# An antibody Fv against an Actinomycetota nuclease

The Fv covers a surface of this Actinomycetota nuclease built mostly from loops and strands. A serine-rich turn offers hydrogen bonds, hydrophobic side chains flank it, and lysines and arginines supply positive charge nearby.

Target: MAKGRLWKRAVRLGFFAAVAYAFWRWLEQRQSDSTLTWEPQPLPFPPRPRAPDPWIEPDNGSCPTSHPVKAKLSSGIYHLTGGVNYERTTPDRCYLDPAAAERDGLRAAKR

Starting Fv: VH: EVTLKESGPALVKPTQTLTLTCTFSGFPYPTPNMQEGWIRQPPGKALEWLANIFLNGKKFYNPSLKNRLTISKDTSKNQVVLTMTNMDPVDTATYYCARKTAEGFAVWGQGTMVTVSS VL: DIQMTQSPSSLSASVGDRVTITCLASEDIDDEIAWYQQKPGKAPKLLIYADDTLYSGVPSRFSGSGSGTDYTLTISSLQPEDFATYYCQQHNDDPVTFGGGTKVEIK

Folding the sequences together gives this model.
Amino acid sequence: MAKGRLWKRAVRLGFFAAVAYAFWRWLEQRQSDSTLTWEPQPLPFPPRPRAPDPWIEPDNGSCPTSHPVKAKLSSGIYHLTGGVNYERTTPDRCYLDPAAAERDGLRAAKR
Amino acid sequence: EVTLKESGPALVKPTQTLTLTCTFSGFPYPTPNMQEGWIRQPPGKALEWLANIFLNGKKFYNPSLKNRLTISKDTSKNQVVLTMTNMDPVDTATYYCARKTAEGFAVWGQGTMVTVSS
Amino acid sequence: DIQMTQSPSSLSASVGDRVTITCLASEDIDDEIAWYQQKPGKAPKLLIYADDTLYSGVPSRFSGSGSGTDYTLTISSLQPEDFATYYCQQHNDDPVTFGGGTKVEIK
Repeated sequence: MAKGRLWKRAVRLGFFAAVAYAFWRWLEQRQSDSTLTWEPQPLPFPPRPRAPDPWIEPDNGSCPTSHPVKAKLSSGIYHLTGGVNYERTTPDRCYLDPAAAERDGLRAAKR
Repeated sequence: EVTLKESGPALVKPTQTLTLTCTFSGFPYPTPNMQEGWIRQPPGKALEWLANIFLNGKKFYNPSLKNRLTISKDTSKNQVVLTMTNMDPVDTATYYCARKTAEGFAVWGQGTMVTVSS
Repeated sequence: DIQMTQSPSSLSASVGDRVTITCLASEDIDDEIAWYQQKPGKAPKLLIYADDTLYSGVPSRFSGSGSGTDYTLTISSLQPEDFATYYCQQHNDDPVTFGGGTKVEIK
């Protein structure tokens, strides 16, 4: 009958060890998550200059030198300064550069 | 890939209002110059442009029909709707929706025939 | 409004012929012309845009040329599948306008 008493103590010790191990593992995981949350943030960089708007509204049918690319949205065509039709084009938008116009799906005039 | 399909009545009585719906599927181009448009063709006759609508809701109409046309979009349903008032037998045509870009009208629906008669 | 005058209104041709179709714009359209092919009971198909640029998948026998107000679609060697009606269209300025069409028929 001595085996029964020893077996019951071994089962109880194994149960508490498993619970303690599971709880310790759970605490360990929570501490890892919390530790990551508490890591120091890098010092803030100076604010970056605001990127220029890719396009602006025309001023009375004209584009300023800051946004010289004239666009007609109905055709989907943009005109560059020095182009044959630049001066006679009444723009819907004034783009910063050709890349900005092309990102909006416009195409260069053939001239 | 974008596909377009027109839907609406095949028969309309004179003076009634025609409502046509263009349903598109596939991912639309994410560009502001993209337009959805309507073009009609009377039997045996030339194509006639009716209206375009931009992604941002800006609209253009055929000037000779401007007082009769309304174009709108329902982005939640991927639909563009054309309304044409005071229908007359001369408006009998196949009505197409089409997508316009800097390349022109590259994608067309199959068209829907609308007959205007009493 | 820019008027597009397309000529001829119809023509008859044989397989292998060179076919030329003309569009005259009422004002300079800065090469912003497109050409479409339409077969009976079908929607138009884009062939050429920006005067001379072939749309994707269009055979090289189709070509566009012109400038200012005068524009031409050429089919260098007509094939059986090319019998159709052809339309020009300008989109240089609003409103968008189409030509009256050219029907290409088998001789």

Every structure and binding effect here is computed by a predictive model rather than measured. Binder residues carry HC (heavy chain) or LC (light chain), while unlabelled residues are the target's. Numbering is sequential along each chain. Each mutant is made from the baseline, the best design so far, and its replacements carry forward only if it becomes the new baseline.

## The serine turn and its flanks

HC F54->T with LC E32->L is predicted to bind more weakly. In the baseline, HC F54 rests against L73, while LC E32 lies on I77 and forms a salt bridge with R107. Leucine cannot pair with arginine, and threonine offers less hydrophobic surface. Either loss could matter, but the mutant cannot be placed reliably on the target.

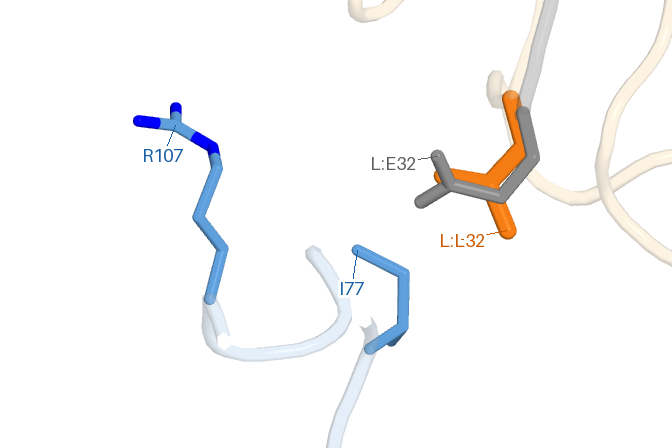
LC E32->L beside I77 and R107, with the old side chain gray, the new one orange and target residues blue. The close-ups each come from a single predicted structure, whose polar contacts are dashed; the text follows the consensus of the predictions, so the two can differ.

Combining HC A102->F and LC H91->S leaves predicted binding about the same. The phenylalanine covers G76 and R107 but lacks alanine's backbone hydrogen bond to R107, and the serine only grazes S75, where histidine packed. Gains and losses may cancel.

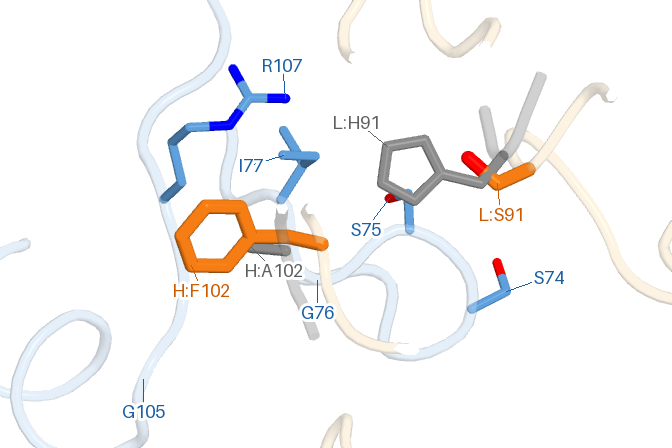
HC A102->F and LC H91->S near S74, S75, G76 and R107.

HC T101->N plus LC N92->T also has little predicted effect. HC 101 brushes S75 before and after. LC 92 loses its backbone hydrogen bond to K72, perhaps offset by new ones from HC N33 and HC Q35 to the target's main chain.

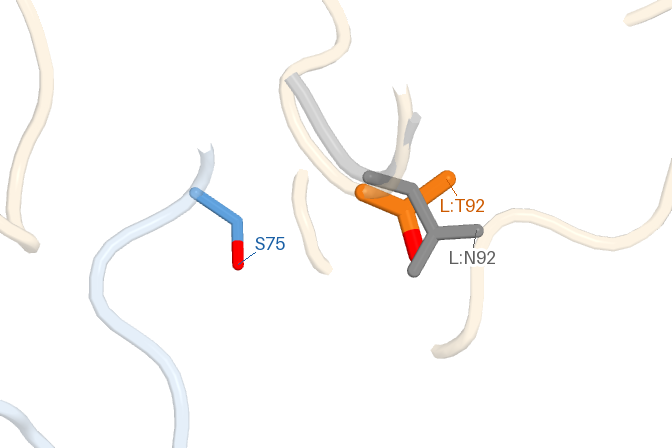
LC N92->T next to S75.

## The basic patch and neighbouring loops

For LC D52->L with LC T53->V, the predicted effect is negative. The aspartate's salt bridge to K110 gives way to a glancing contact, and the valine has no steady partner. Leaving the lysine without a polar neighbour here probably costs more than LC D28 and LC D30 recover by pairing with R111.

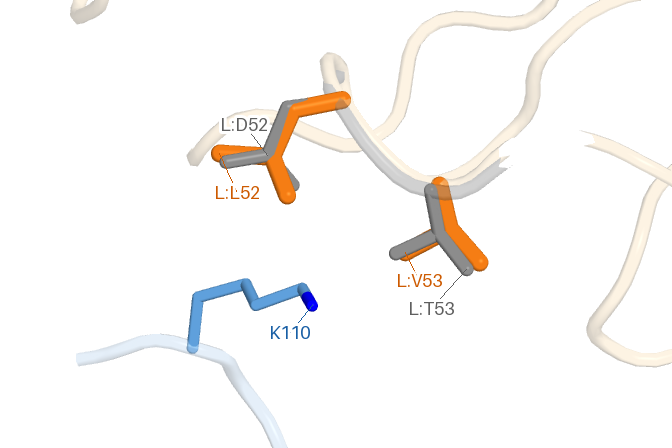
LC D52->L and LC T53->V beside K110.

Together, HC N33->G, LC D31->Y and LC D52->N are predicted to impair binding. The tyrosine lies against K110 and R111, and LC N52 holds K110 by a hydrogen bond in place of the salt bridge. Glycine gives up HC N33's hydrogen bond to the G105 backbone and has no side chain to pack instead, making it a plausible but unproven cause.

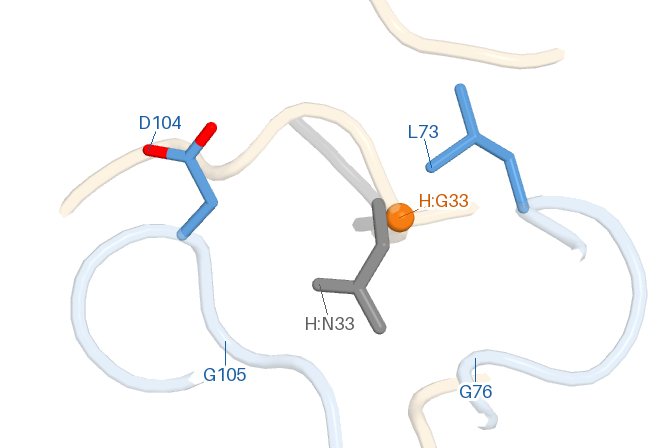
HC N33->G among L73, G76, D104 and G105.

The mutant carrying LC E32->Y, LC N92->Q and LC D94->G is predicted to bind more weakly. It removes the carboxylates that paired with R107 and hydrogen-bonded to S74, and alters the residue whose backbone held K72. Its pose is too uncertain to read, as happened when LC E32 became leucine, which suggests that this glutamate helps anchor the Fv.

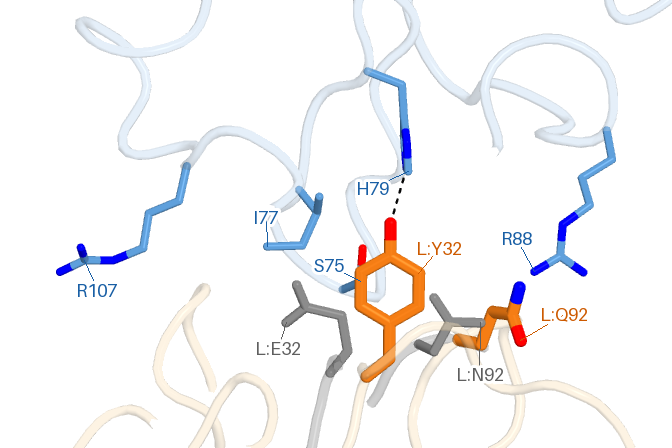
LC E32->Y and LC N92->Q near S75, I77, H79 and R107.

Pairing LC D52->Q with LC H91->S has a negative predicted effect. Glutamine scarcely contacts K110, serine only skims S75, and HC N33 lets go of the G105 backbone. Since the serine appeared earlier in a neutral mutant, the lost K110 salt bridge is the likelier cause.

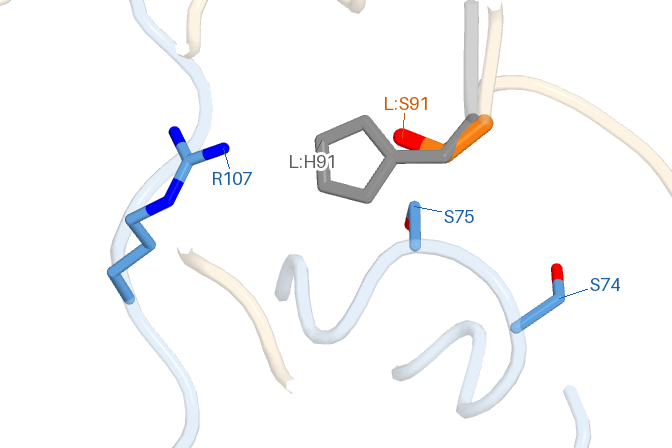
LC H91->S near S74, S75 and R107.

With LC D52->N and LC D93->Y, predicted binding is essentially unchanged. The salt bridges to K110 and K72 disappear, but asparagine keeps a hydrogen bond to K110, and HC P32 and HC N33 settle against L73. A neutral residue may therefore suffice at LC 52 if it still engages the lysine, which leucine and glutamine hardly do.

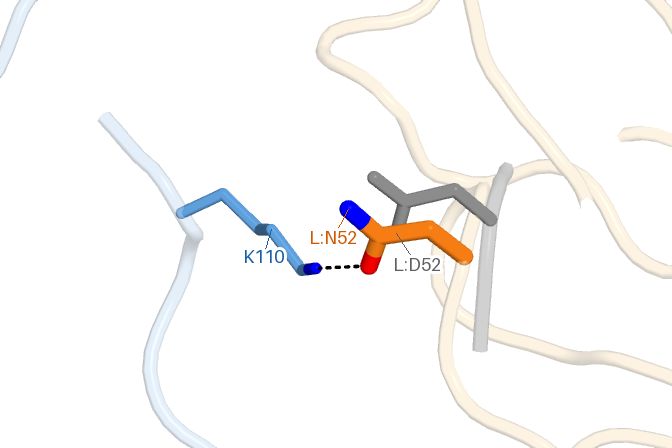
LC D52->N beside K110.

## Around D104 and G105

HC P32->R with HC Q35->L is predicted to impair binding. Arginine contacts D104 as proline did, although HC T31 loses its contact there. Leucine cannot reproduce glutamine's hydrogen bond to the S74 backbone, so the penalty may come from depriving the serine turn of a polar partner.

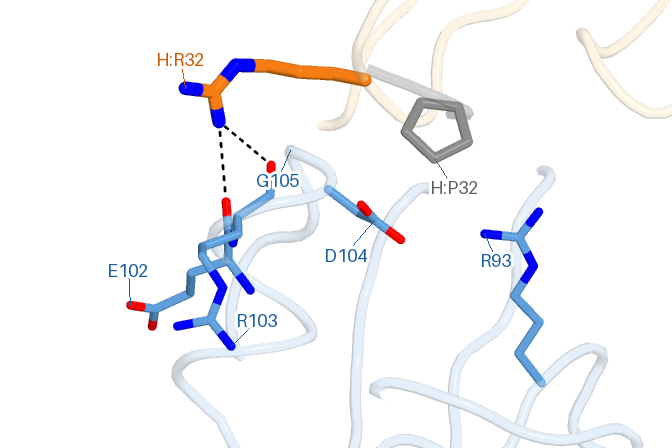
HC P32->R near R93, D104 and G105.

HC N33->V with LC N92->D is predicted to bind more tightly, and becomes the baseline. Valine trades the hydrogen bond to G105 for packing against G76, G105 and L106. Glycines leave the main chain exposed, so a compact nonpolar group can approach closely. LC D92 keeps the backbone hydrogen bond to K72 and adds a salt bridge with it. Both replacements could contribute.

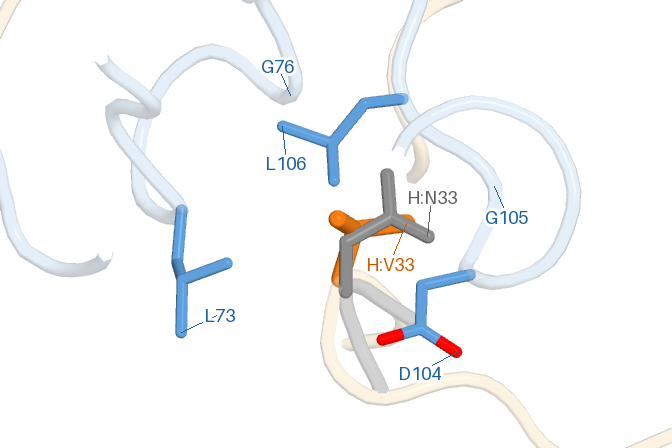
HC N33->V among L73, G76, G105 and L106.

For HC P32->H, HC K100->H and HC T101->Q, the predicted effect is strongly negative. In the baseline, HC P32 sits against R93 and D104, HC K100 hydrogen-bonds to the S74 backbone, and HC T101 has no stable contact. Histidine may lack lysine's reach, but no dependable pose emerges to check this.

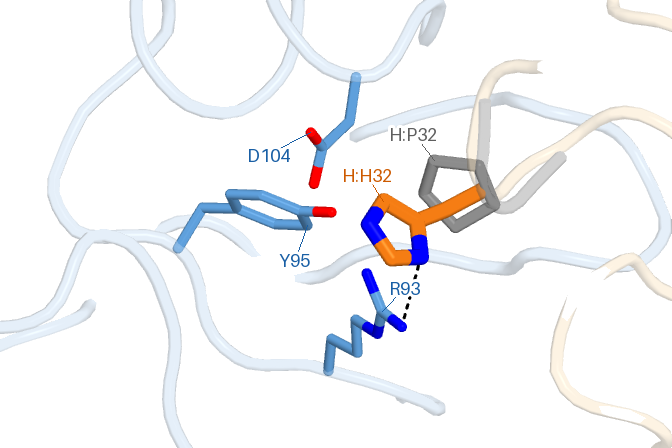
HC P32->H near R93, Y95 and D104.

The reversion HC V33->N, made alongside LC V96->I, is predicted to impair binding. Asparagine retains contact with G105 and gains a main-chain hydrogen bond to D104, but no longer packs against G76 or L106. Neither residue at LC 96 engages the target steadily, which points to the lost valine packing.

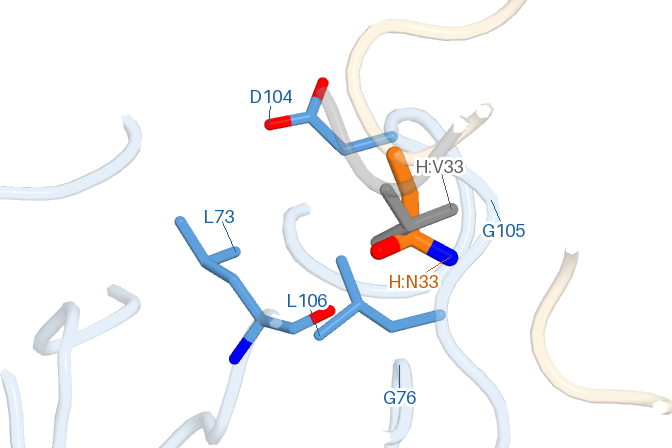
HC V33->N among G76, D104, G105 and L106.

## The stretch from K72 to H79

LC H91->N with LC D92->W is predicted to improve binding, and both replacements enter the baseline. Where histidine only brushed the turn, asparagine fits against S75 and hydrogen-bonds to its backbone. Tryptophan sacrifices the K72 salt bridge, keeps the backbone bond and spreads its ring over I77, H79 and N85. The Fv also shifts, with LC D28 switching from R88 to R111. The added packing and hydrogen bonding seem to outweigh the lost charge.

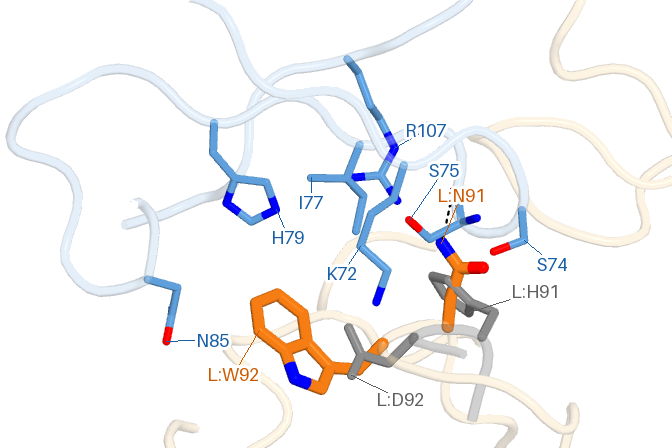
LC D92->W and LC H91->N near K72, S75, I77, H79 and N85.

Making HC V33->A, HC F60->L and HC A102->S together hardly moves predicted binding. Alanine keeps only L106 of valine's partners, HC 60 stays marginal at S74, and serine preserves HC 102's contacts with G76 and R107. A smaller nonpolar residue at HC 33 appears tolerable in this setting.

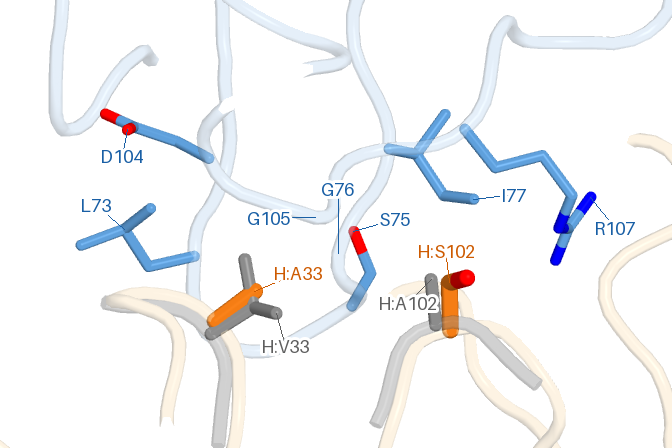
HC V33->A and HC A102->S near L73, G76, G105 and R107.

HC V33->N, HC A102->S and LC N91->H give a mutant predicted to bind much more weakly. HC 33 exchanges its broad packing for a hydrogen bond and contact with G105 alone, HC 102 stops packing against R107, and LC 91 loses its bond to the S75 backbone. Because the serine was just tolerated, the reversions are the main suspects.

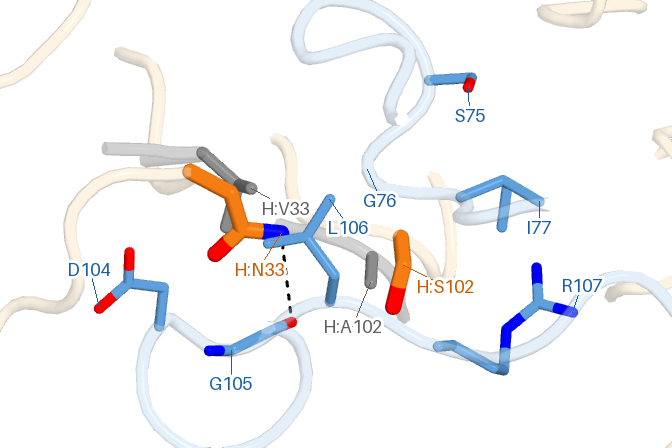
HC V33->N and HC A102->S near G76, G105, L106 and R107.

For HC M34->I, HC F54->L and HC E103->I, the predicted effect is positive, and the mutant becomes the baseline. Leucine keeps the hydrophobic contact with L73 but drops S74. HC 34 still has no steady target partner, and HC 103 still only grazes R107. Elsewhere, HC V33 leaves L73 and LC W92 loses its backbone bond to K72. These contacts do not explain the gain.

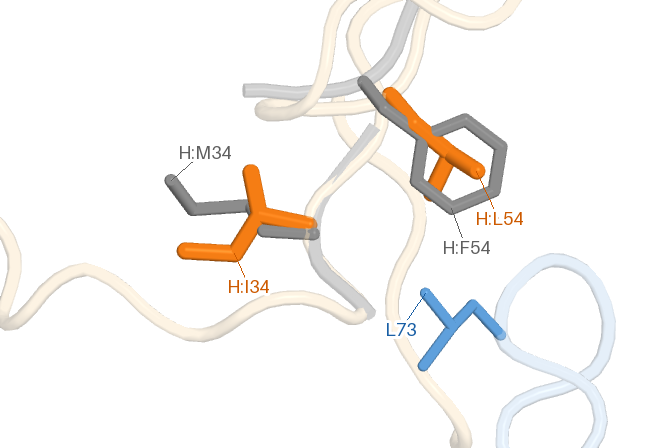
HC F54->L and HC M34->I with L73, the old binder laid onto the new pose.

## The whole interface

This baseline is the best design overall, with a confidently modelled interface, and is predicted to bind far more tightly than the starting Fv. It carries HC N33->V, HC M34->I, HC F54->L, HC E103->I, LC H91->N and LC N92->W.

Final Fv: VH: EVTLKESGPALVKPTQTLTLTCTFSGFPYPTPVIQEGWIRQPPGKALEWLANILLNGKKFYNPSLKNRLTISKDTSKNQVVLTMTNMDPVDTATYYCARKTAIGFAVWGQGTMVTVSS VL: DIQMTQSPSSLSASVGDRVTITCLASEDIDDEIAWYQQKPGKAPKLLIYADDTLYSGVPSRFSGSGSGTDYTLTISSLQPEDFATYYCQQNWDDPVTFGGGTKVEIK

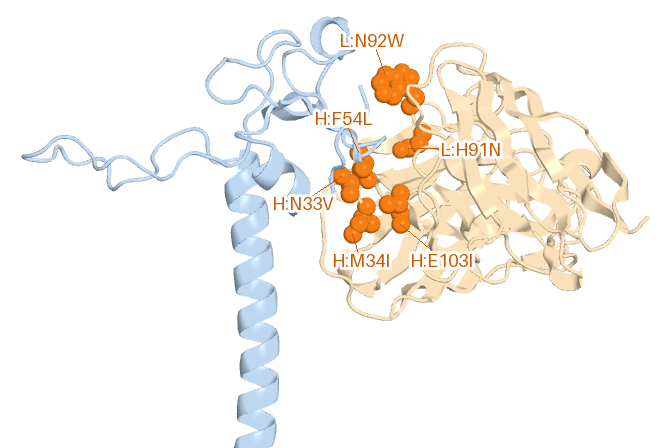
The final complex, with the target pale blue, the binder pale orange and side chains that differ from the start as orange spheres.

The predictions favor polar partners for the S74 and S75 turn, supplied by HC Q35, HC K100, LC N91 and LC D94. On its flanks they favor nonpolar packing: a compact side chain at HC 33 against G76, G105 and L106, leucine at HC 54 on L73, and tryptophan at LC 92 across I77, H79 and N85. Charges complete the interface, with LC E32 meeting R107, LC D28 and LC D30 meeting R111, and HC K58 meeting target D92. Salt bridges to K72 appear more dispensable.

The same predictions argue against glycine or asparagine at HC 33, removing the acid at LC 32, and stripping hydrogen bonds from the turn. In the starting pose they also disfavor leucine or glutamine at LC 52. Because every mutant combines replacements, each of these single-position preferences remains an inference.